Substitutions in a minibinder designed against 6-carboxy-5,6,7,8-tetrahydropterin synthase

A single phenylalanine stood out among the histidines, aliphatic residues and polar side chains of the site studied here. It belonged to a strand of 6-carboxy-5,6,7,8-tetrahydropterin synthase from Fusobacteriales, the target of a helical minibinder of 77 residues. All structures and outcomes described below were computed, and none was measured in an experiment.

Target sequence: MLINKKFKFDAAHLLPNHKGQCKNLHGHTYKLIVTCKGTMQNIGTSEGMIMDFSDLKKIIEDEIIKKFDHAFIVGTDSETEKDILRVLKKHNLKILELKNRSTAENISKYIFKKLKEVLLKKNIKLIEVTLYETETSFVRYAEE

Starting binder sequence: ASLEEIVEIIVEFFEIKIKKAKGNKEAVKRILEFFSDMEGSPGFRTVVMVMFDTITEEQLRKIRKELNEEIEKIKKA

Structure prediction before any mutation:
């Protein structure tokens, strides 16, 4: 049985050396879809469910949404973003650091790896993370 | 962040990019054109919202006005 939960978060970033406008500071309202697989519960308040959607919501909110929402996503390997990081820290703004450039591909991979461990402890298999940057531009990340 | 601080932060980001251009007039021109266009883009509201939990249309208009004033100062410098 597969279950899906949708989330949104607002974040800003830039992609240094991009040919288009993405090289400049800009923001997105990201849509995140988390796809899980699990065994239906036979006992308790969640009987007939893989898990309560409120429990899944809380895990993903605590591990991902609360950290990404209203944050500047900064790649640590970028000289250009080093100066921007200084400005962000000067003004005590919320920062999420990534090892790599903050592409949708790298963000979705990061989210998958963070959630995989937490959900496995709950006997839930993370199947896929889907991340929309716009209504029409999205990535899907999965591991075998 | 206050509304005045948001304007300051955005201007600081663009000043960093201008310094990195190292006097290349064509690169500076493109940076200023993007800065002028940023206020009309869907991504601008999101950058402001990242720094400010809730924003009214009136507050957003004020930020746009102050940014335009700073753009004009930068163009004349």
């Amino acid at each position: 049985m597969l279950i899906n939960k949708k989330f949104k978060f607002d974040a800003a970033h830039l992609l240094p050396n991009h040919k288009g406008q993405c090289k400049n500071l800009h923001g997105h309202t990201y849509k995140l879809i988390v796809t899980c697989k699990g065994t239906m519960q036979n006992i308790g308040t969640s009987e007939g469910m893989i898990m309560d959607f409120s429990d899944l919501k809380k895990i993903i909110e605590d591990e991902i949404i609360k950290k990404f929402d209203h944050a500047f996503i900064v790649g640590t390997d970028s000289e250009t973003e080093k100066d921007i990081l200084r400005v962000l820290k000067k003004h005590n703004l919320k920062i999420l650091e990534l090892k790599n450039r903050s592409t949708a591909e790298n963000i979705s991979k990061y989210i998958f790896k963070k959630l995989k461990e937490v959900l496995l402890k709950k006997n839930i298999k993370l199947i896929e993370v889907t991340l929309y940057e716009t209504e029409t531009s999205f990535v899907r990340y999965a591991e075998e | 962040a206050s509304l005045e601080e948001i304007v300051e932060i955005i201007v600081e980001f663009f000043e960093i990019k201008i310094k990195k251009a190292k006097g290349n007039k064509e690169a500076v021109k493109r940076i200023l054109e993007f800065f002028s266009d940023m206020e009309g883009s869907p991504g601008f509201r999101t950058v402001v919202m990242v720094m400010f939990d809730t924003i009214t249309e009136e507050q957003l208009r004020k930020i746009r006005k102050e940014l335009n004033e700073e753009i004009e100062k930068i163009k004349k410098a």

That phenylalanine, F72, was contacted by F13 on helix 1 of the starting binder and by V50 and M51 on helix 3. Helix 1 ran along a helical part of the target that included D83, I84, V87, K90 and H91. Helix 2 reached the target's Q21 and N24, while helix 3 covered its residues D10, A11, L25 to H28 and H70 to F72. Each variant was made from, and compared with, the working design, meaning the best design up to that point. All substitutions were in the binder.

1. For E12Y+T46E+V50I, predicted affinity was severely compromised. The variant had no reliable bound structure, so only the original contacts could guide interpretation. E12 on helix 1 had formed a salt bridge with the target's K90, which a neutral tyrosine could not preserve. On helix 3, T46 had rested against the target's D10, where a glutamate might be repelled, and V50 had fitted among D10, A11, H70, A71 and F72, perhaps with little room to spare. Any of these changes could have contributed.

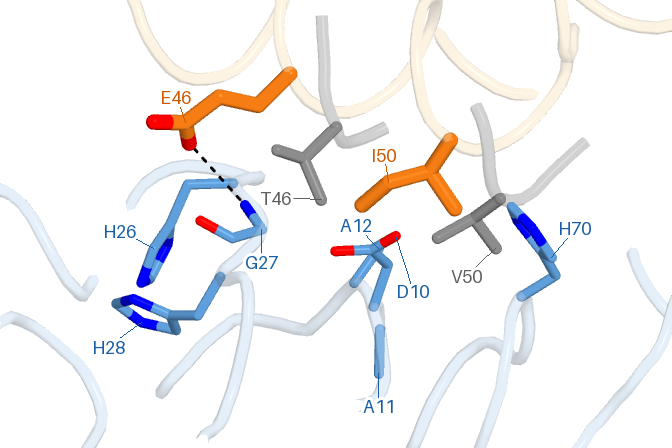
V50I and T46E near target D10, A11, G27, H28 and H70, with old side chains in gray, new ones in orange and target residues in blue. Dashes in these pictures mark polar contacts in a single prediction; the text follows the consensus of the predictions, so the two can differ.

2. In the I16T+T46I+M51L variant, the interface was predicted to bind far worse. Again the binder could not be placed with confidence. I16 had lain against the target's D83, T46 against D10, G27 and H28, and M51 against F72 and L93. Threonine made position 16 smaller and more polar, isoleucine removed the hydroxyl at 46, and leucine gave 51 a shorter, branched side chain. Their effects could not be separated, and the starting design was kept.

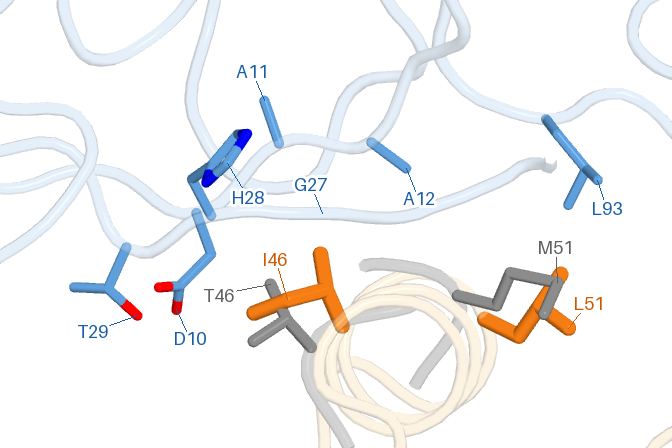
T46I and M51L with target D10, G27, H28 and L93.

3. The effect of I16A+F34M on predicted binding was favorable. On helix 2, F34 had contacted the target's Q21 and N24, whereas M34 contacted K23 and N24 and made a hydrogen bond from its backbone to N24. The binder's M38 also came to rest on L25. A flexible methionine may have suited this polar stretch better than a rigid ring. On helix 1, A16 only grazed D83, while F13 left L25 and F72 and E5 lost its hydrogen bond to H91. Neither substitution could be credited alone, and both entered the working design.

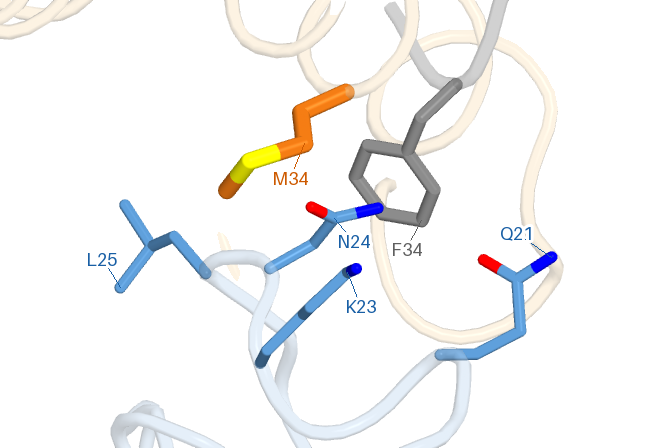
F34M with target Q21, K23, N24 and L25.

4. The next variant was A27E+K29I+T46I. It was predicted to hurt binding greatly. No dependable complex was obtained. A27 and K29 on helix 2 had made no lasting contact with the target, while T46 had touched its G27 and H28. Trading a lysine for a β-branched hydrophobic residue might have disturbed the binder's own helix, but the contacts offered no explanation.

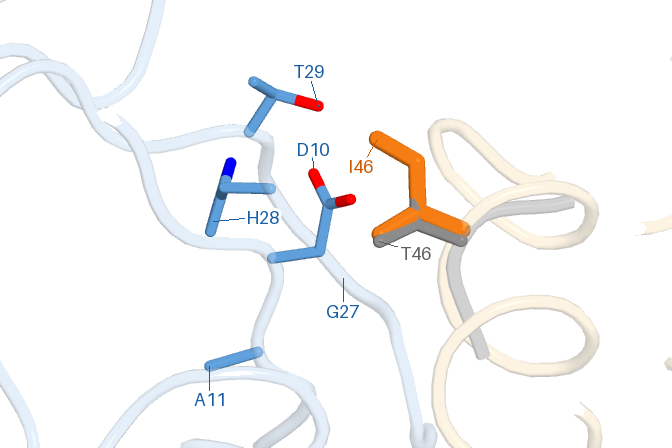
T46I with target D10, A11, G27, H28 and T29.

5. The binder was changed by E8D+K20R, with no net effect on predicted binding. Both positions lay on helix 1. The shorter D8 gave up the contact that E8 had made with the target's H91. R20 kept the salt bridge that K20 had formed with D83, exchanging close packing on that residue for a hydrogen bond to the backbone of E79. Either these differences were minor or they offset one another, and neither substitution was retained.

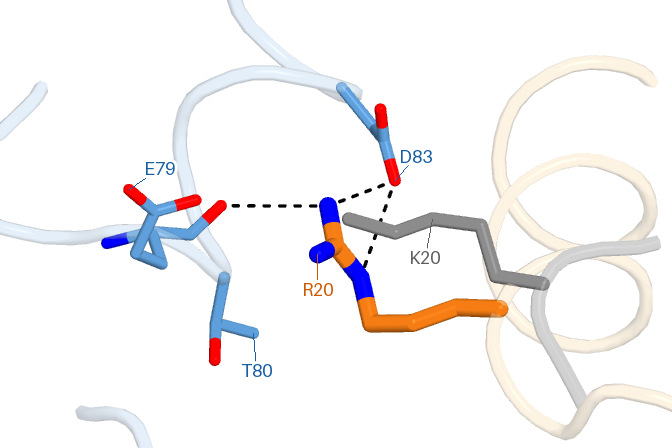
K20R with target E79, T80 and D83.

6. For E5V+D37P, computed affinity fell sharply. The models gave no trustworthy binding position, although E5 had only brushed the target's H91, and D37 had been similarly marginal at Q21 and N24. Proline lacks the amide hydrogen needed within a helix, so D37P may have distorted helix 2 beside the contacting residues M34 and M38. A contribution from valine, itself a modest helix former, could not be excluded.

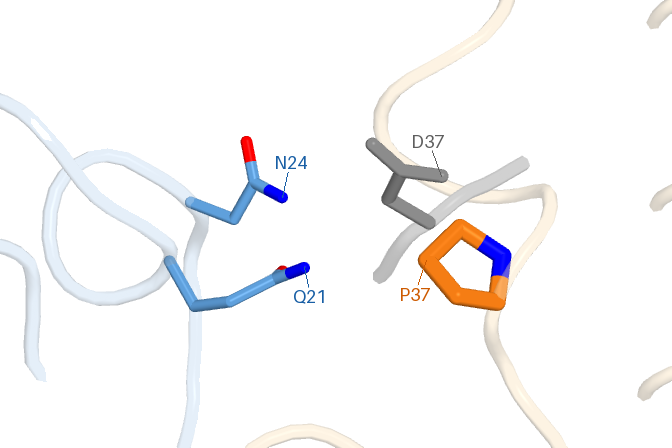
D37P near target Q21 and N24, with the variant laid onto the pose of the earlier design.

7. With A27E+T46I+M49K, the interface was predicted to bind better. M49 on helix 3 had scarcely reached the target's D10 and H70, whereas K49 lay against D10 and formed a salt bridge with it. I46 contacted G27 and H28 as threonine had, and E27 stayed clear of the target. Variant 4 had shared both A27E and T46I, so the contrast suggested that K29I had been damaging, that M49K was beneficial, or both. The new charge pair was the most evident gain at the interface. All three substitutions were carried forward.

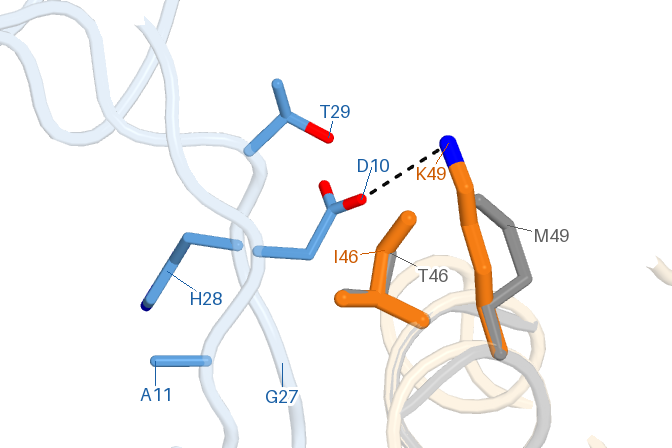
T46I and M49K with target D10, G27, H28 and T29.

8. The predicted effect of M34R+D37Q+K49D was strongly unfavorable. D49 lost the salt bridge with the target's D10 and kept only a faint contact with H70. R34 still lay against N24, as methionine had, but brought a positive charge close to the target's K23. Q37 remained peripheral, much like the aspartate before it. Mismatched charge at positions 34 and 49 was a plausible cause, although neither change was tested alone.

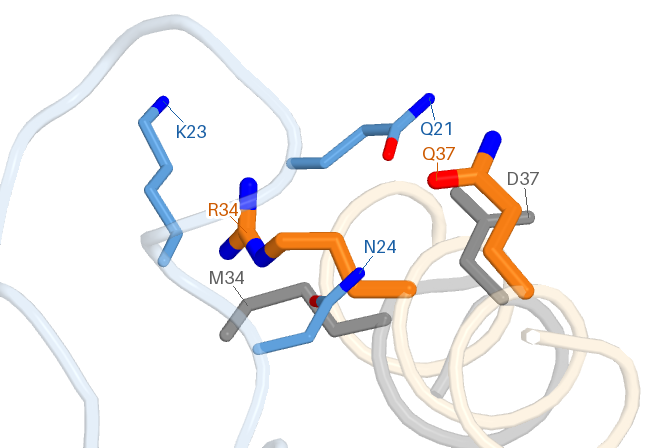
M34R and D37Q with target Q21, K23 and N24.

9. The single substitution E12D came next, and it left predicted binding essentially unchanged. D12 reproduced the interactions of E12, including packing against the target's V87 and K90, the salt bridge with K90 and the hydrogen bond to H91. A carboxylate apparently served here at either length, perhaps because the lysine opposite was flexible enough to follow it. The working design kept E12.

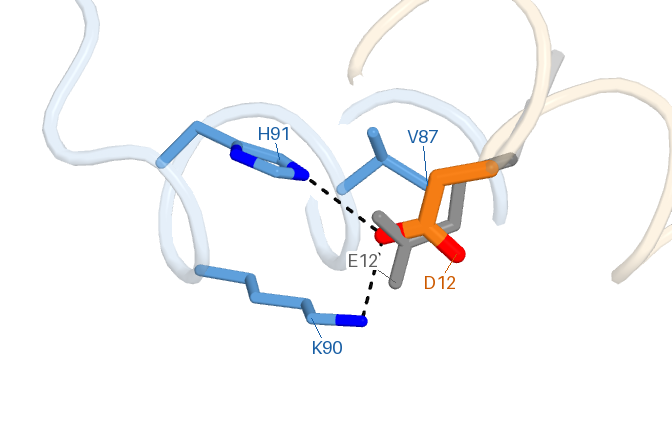
E12D with target V87, K90 and H91.

10. The binder was changed by F13Y, and what followed was an enhancement of predicted binding. In the working design, F13 on helix 1 had rested on the target's I84. Y13 kept that contact and extended to D83, while the backbone hydrogen bond from the binder's M34 to N24, which had lapsed, reappeared. Tyrosine may have suited this boundary between nonpolar and charged surface by retaining the ring and adding a polar tip, though no hydrogen bond from its hydroxyl to the target was seen. The gain belonged to this substitution alone, and Y13 was adopted.

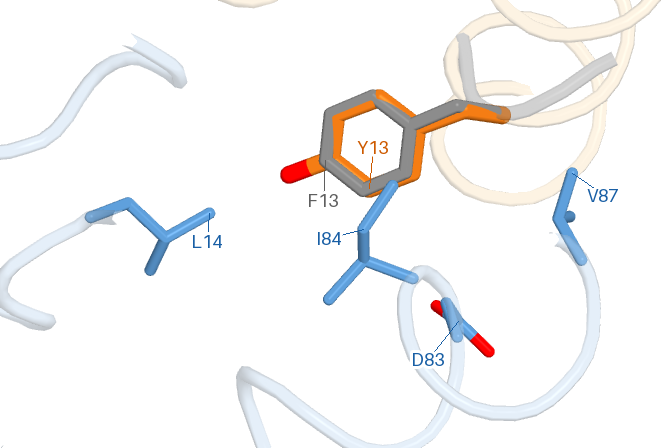
F13Y with target L14, D83, I84 and V87.

11. For E5K, predicted affinity was practically unaltered. Near the start of helix 1, E5 had again been hydrogen bonded to the target's H91, and K5 both kept a hydrogen bond and packed against that residue. Elsewhere, the binder's K20 gained a salt bridge with E79 and D53 a hydrogen bond to H70, while I9 and E12 drew away from V87. Histidine can donate or accept a hydrogen bond, which may explain its tolerance of either charge. E5 remained in place.

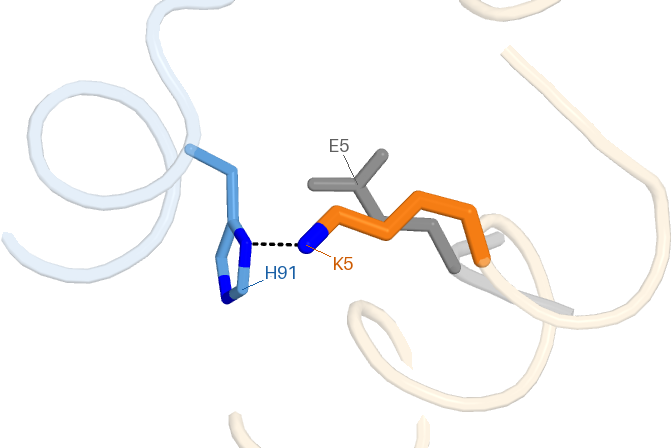
E5K with target H91.

12. In the E12Y+V50N+M51F variant, modelled binding was much weaker. No credible arrangement of the two proteins emerged. As in variant 1, tyrosine removed the charge that had paired with the target's K90. V50N put a polar amide where valine had met D10, A11, H70 and F72, and M51F put a rigid ring where a flexible chain had met F72. Each was a reasonable suspect, but the combination could not distinguish among them.

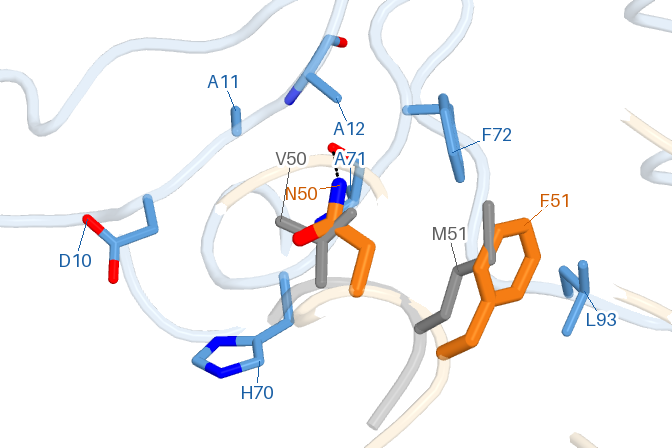
V50N and M51F with target A11, H70, A71, F72 and L93.

13. The effect of E5Q on predicted binding was negligible. Q5 lost the hydrogen bond to the target's H91 and made no other sustained contact, while the binder's D53 gained a hydrogen bond to H70. Since acidic, basic and neutral side chains had now fared alike at position 5, its link to H91 probably contributed little. The substitution was not kept.

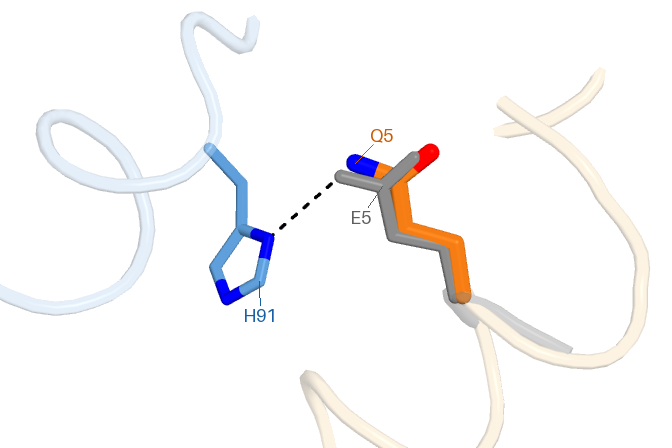
E5Q with target H91.

14. The following variant combined Y13W+M38Y+K49R. It was predicted to hurt binding substantially. W13 kept the tyrosine's contacts with the target's D83 and I84 and reached L14 and N24 as well. Y38 lay on N24 and L25, like methionine, and added a hydrogen bond to the L25 backbone. R49 preserved the salt bridge with D10, though not the packing against it, and gained hydrogen bonds to T29 and, through its backbone, H70. These contacts did not explain the loss. The larger side chains may have crowded the interface, and a richer set of contacts was evidently no assurance of a better prediction.

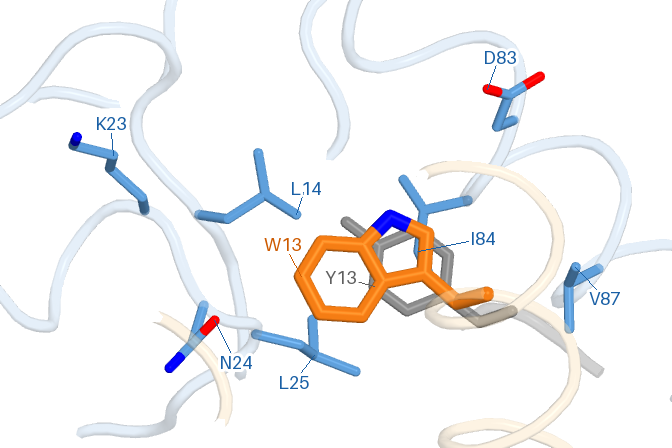
Y13W with target L14, N24, L25, D83, I84 and V87.

15. The binder was changed by M51T, which brought a large impairment of predicted binding. M51 on helix 3 had packed against the target's F72, whereas T51 made only glancing contact with F72 and L93. New packing between the binder's E5 and H91 did not compensate. Methionine can mold its long, sulfur-containing chain to an aromatic ring, and the short, polar threonine probably left this hydrophobic patch poorly covered. As a lone substitution, it showed directly that position 51 mattered.

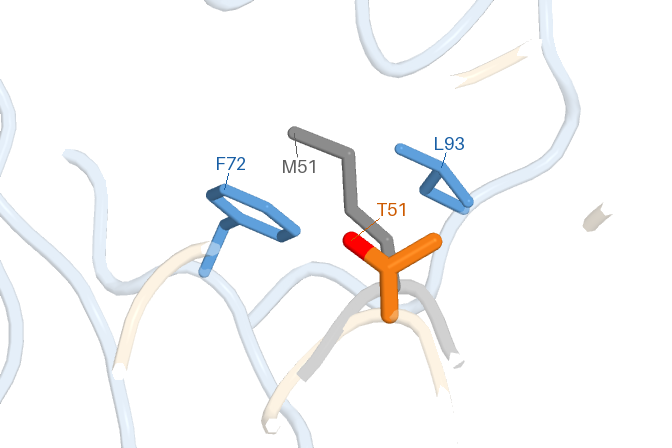
M51T with target F72 and L93.

16. For E5K+A16V+F35W, predicted affinity improved. V16 restored packing against the target's D83, which alanine had hardly reached. K5 engaged H91 as in variant 11, and again E12 gained contact with K90 while I9 left V87. W35 on helix 2, like the phenylalanine it replaced, had no persistent target contact. Because E5K alone had been neutral, the gain more likely arose from better filling at position 16, an indirect effect of W35 within the binder, or the combination. All three joined the working design.

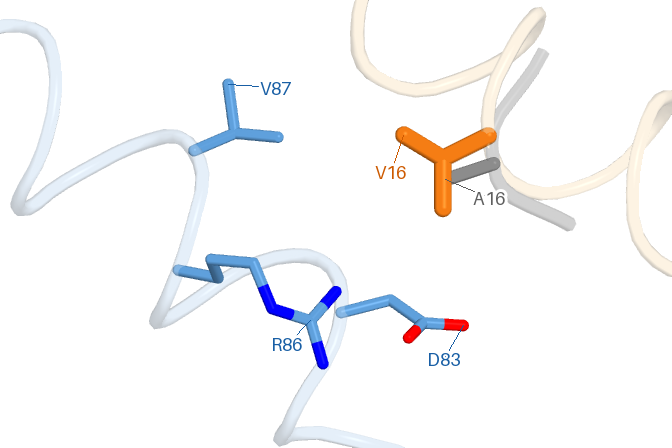
A16V with target D83, R86 and V87.

17. With K17L+M51T+K62E, the interface was predicted to bind worse. T51 again gave up close packing on the target's F72. On helix 1, L17 only skimmed D83 where lysine had made no stable contact, and position 62 on helix 4 stayed away from the target. The binder's K5 and E8 made new contacts with H91, but M34 no longer packed on N24. M51T was the likeliest cause in view of variant 15, although the decline was smaller here, against a different background and with other substitutions present. None was retained.

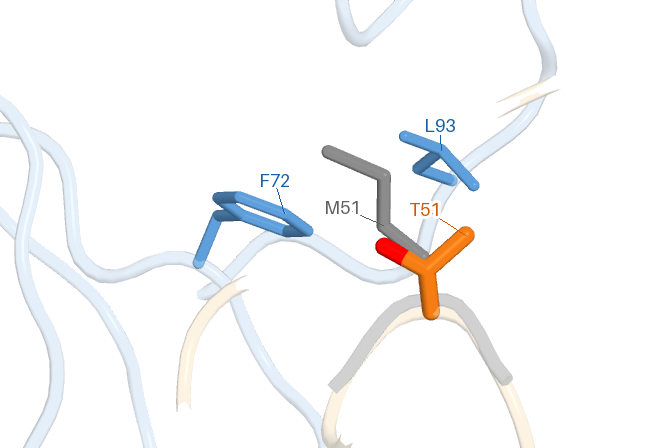
M51T with target F72 and L93.

The best design overall was variant 16, which was predicted to bind far better than the starting design and had a confidently modelled interface. It differed from the start by E5K+F13Y+I16V+A27E+F34M+F35W+T46I+M49K.

Final binder sequence: ASLEKIVEIIVEYFEVKIKKAKGNKEEVKRILEMWSDMEGSPGFRIVVKVMFDTITEEQLRKIRKELNEEIEKIKKA

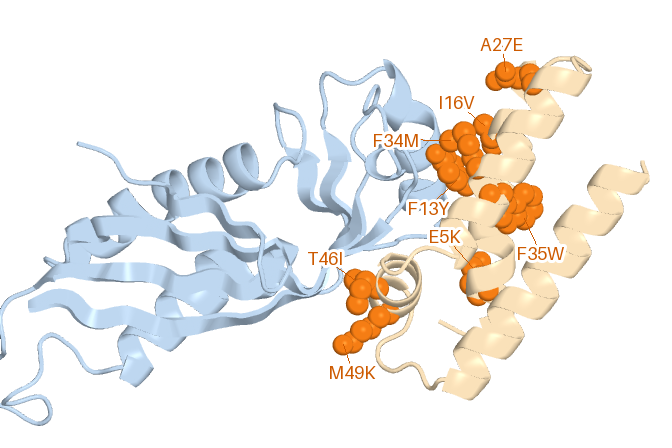
The whole final complex, with the target in pale blue, the binder in pale orange and side chains that differ from the start as orange spheres.

Taken together, the predictions favored a binder whose helix 3 covered the target's strands with nonpolar side chains: I46 on G27 and H28, V47 on L25 and H26, V50 among A11, H70, A71 and F72, and the long, flexible M51 on F72. Beside these, they favored a lysine at 49 to pair with the target's D10. On helix 1 they favored tyrosine at 13 against I84, a carboxylate at 12 for K90 and H91, and a basic residue at 20 for D83. A compact valine at 16 also fitted against D83, and position 5 accepted several polar residues. On helix 2, the best designs placed methionines at 34 and 38 against the target's N24 and L25.

The clearest thing to avoid was a short, polar residue such as threonine at 51. On weaker evidence, drawn from combined substitutions, the predictions also disfavored acidic residues near the target's D10, a positive charge at 34 beside its K23, loss of the carboxylate at 12, replacement of V50, proline within helix 2, and simultaneous enlargement of positions 13, 38 and 49.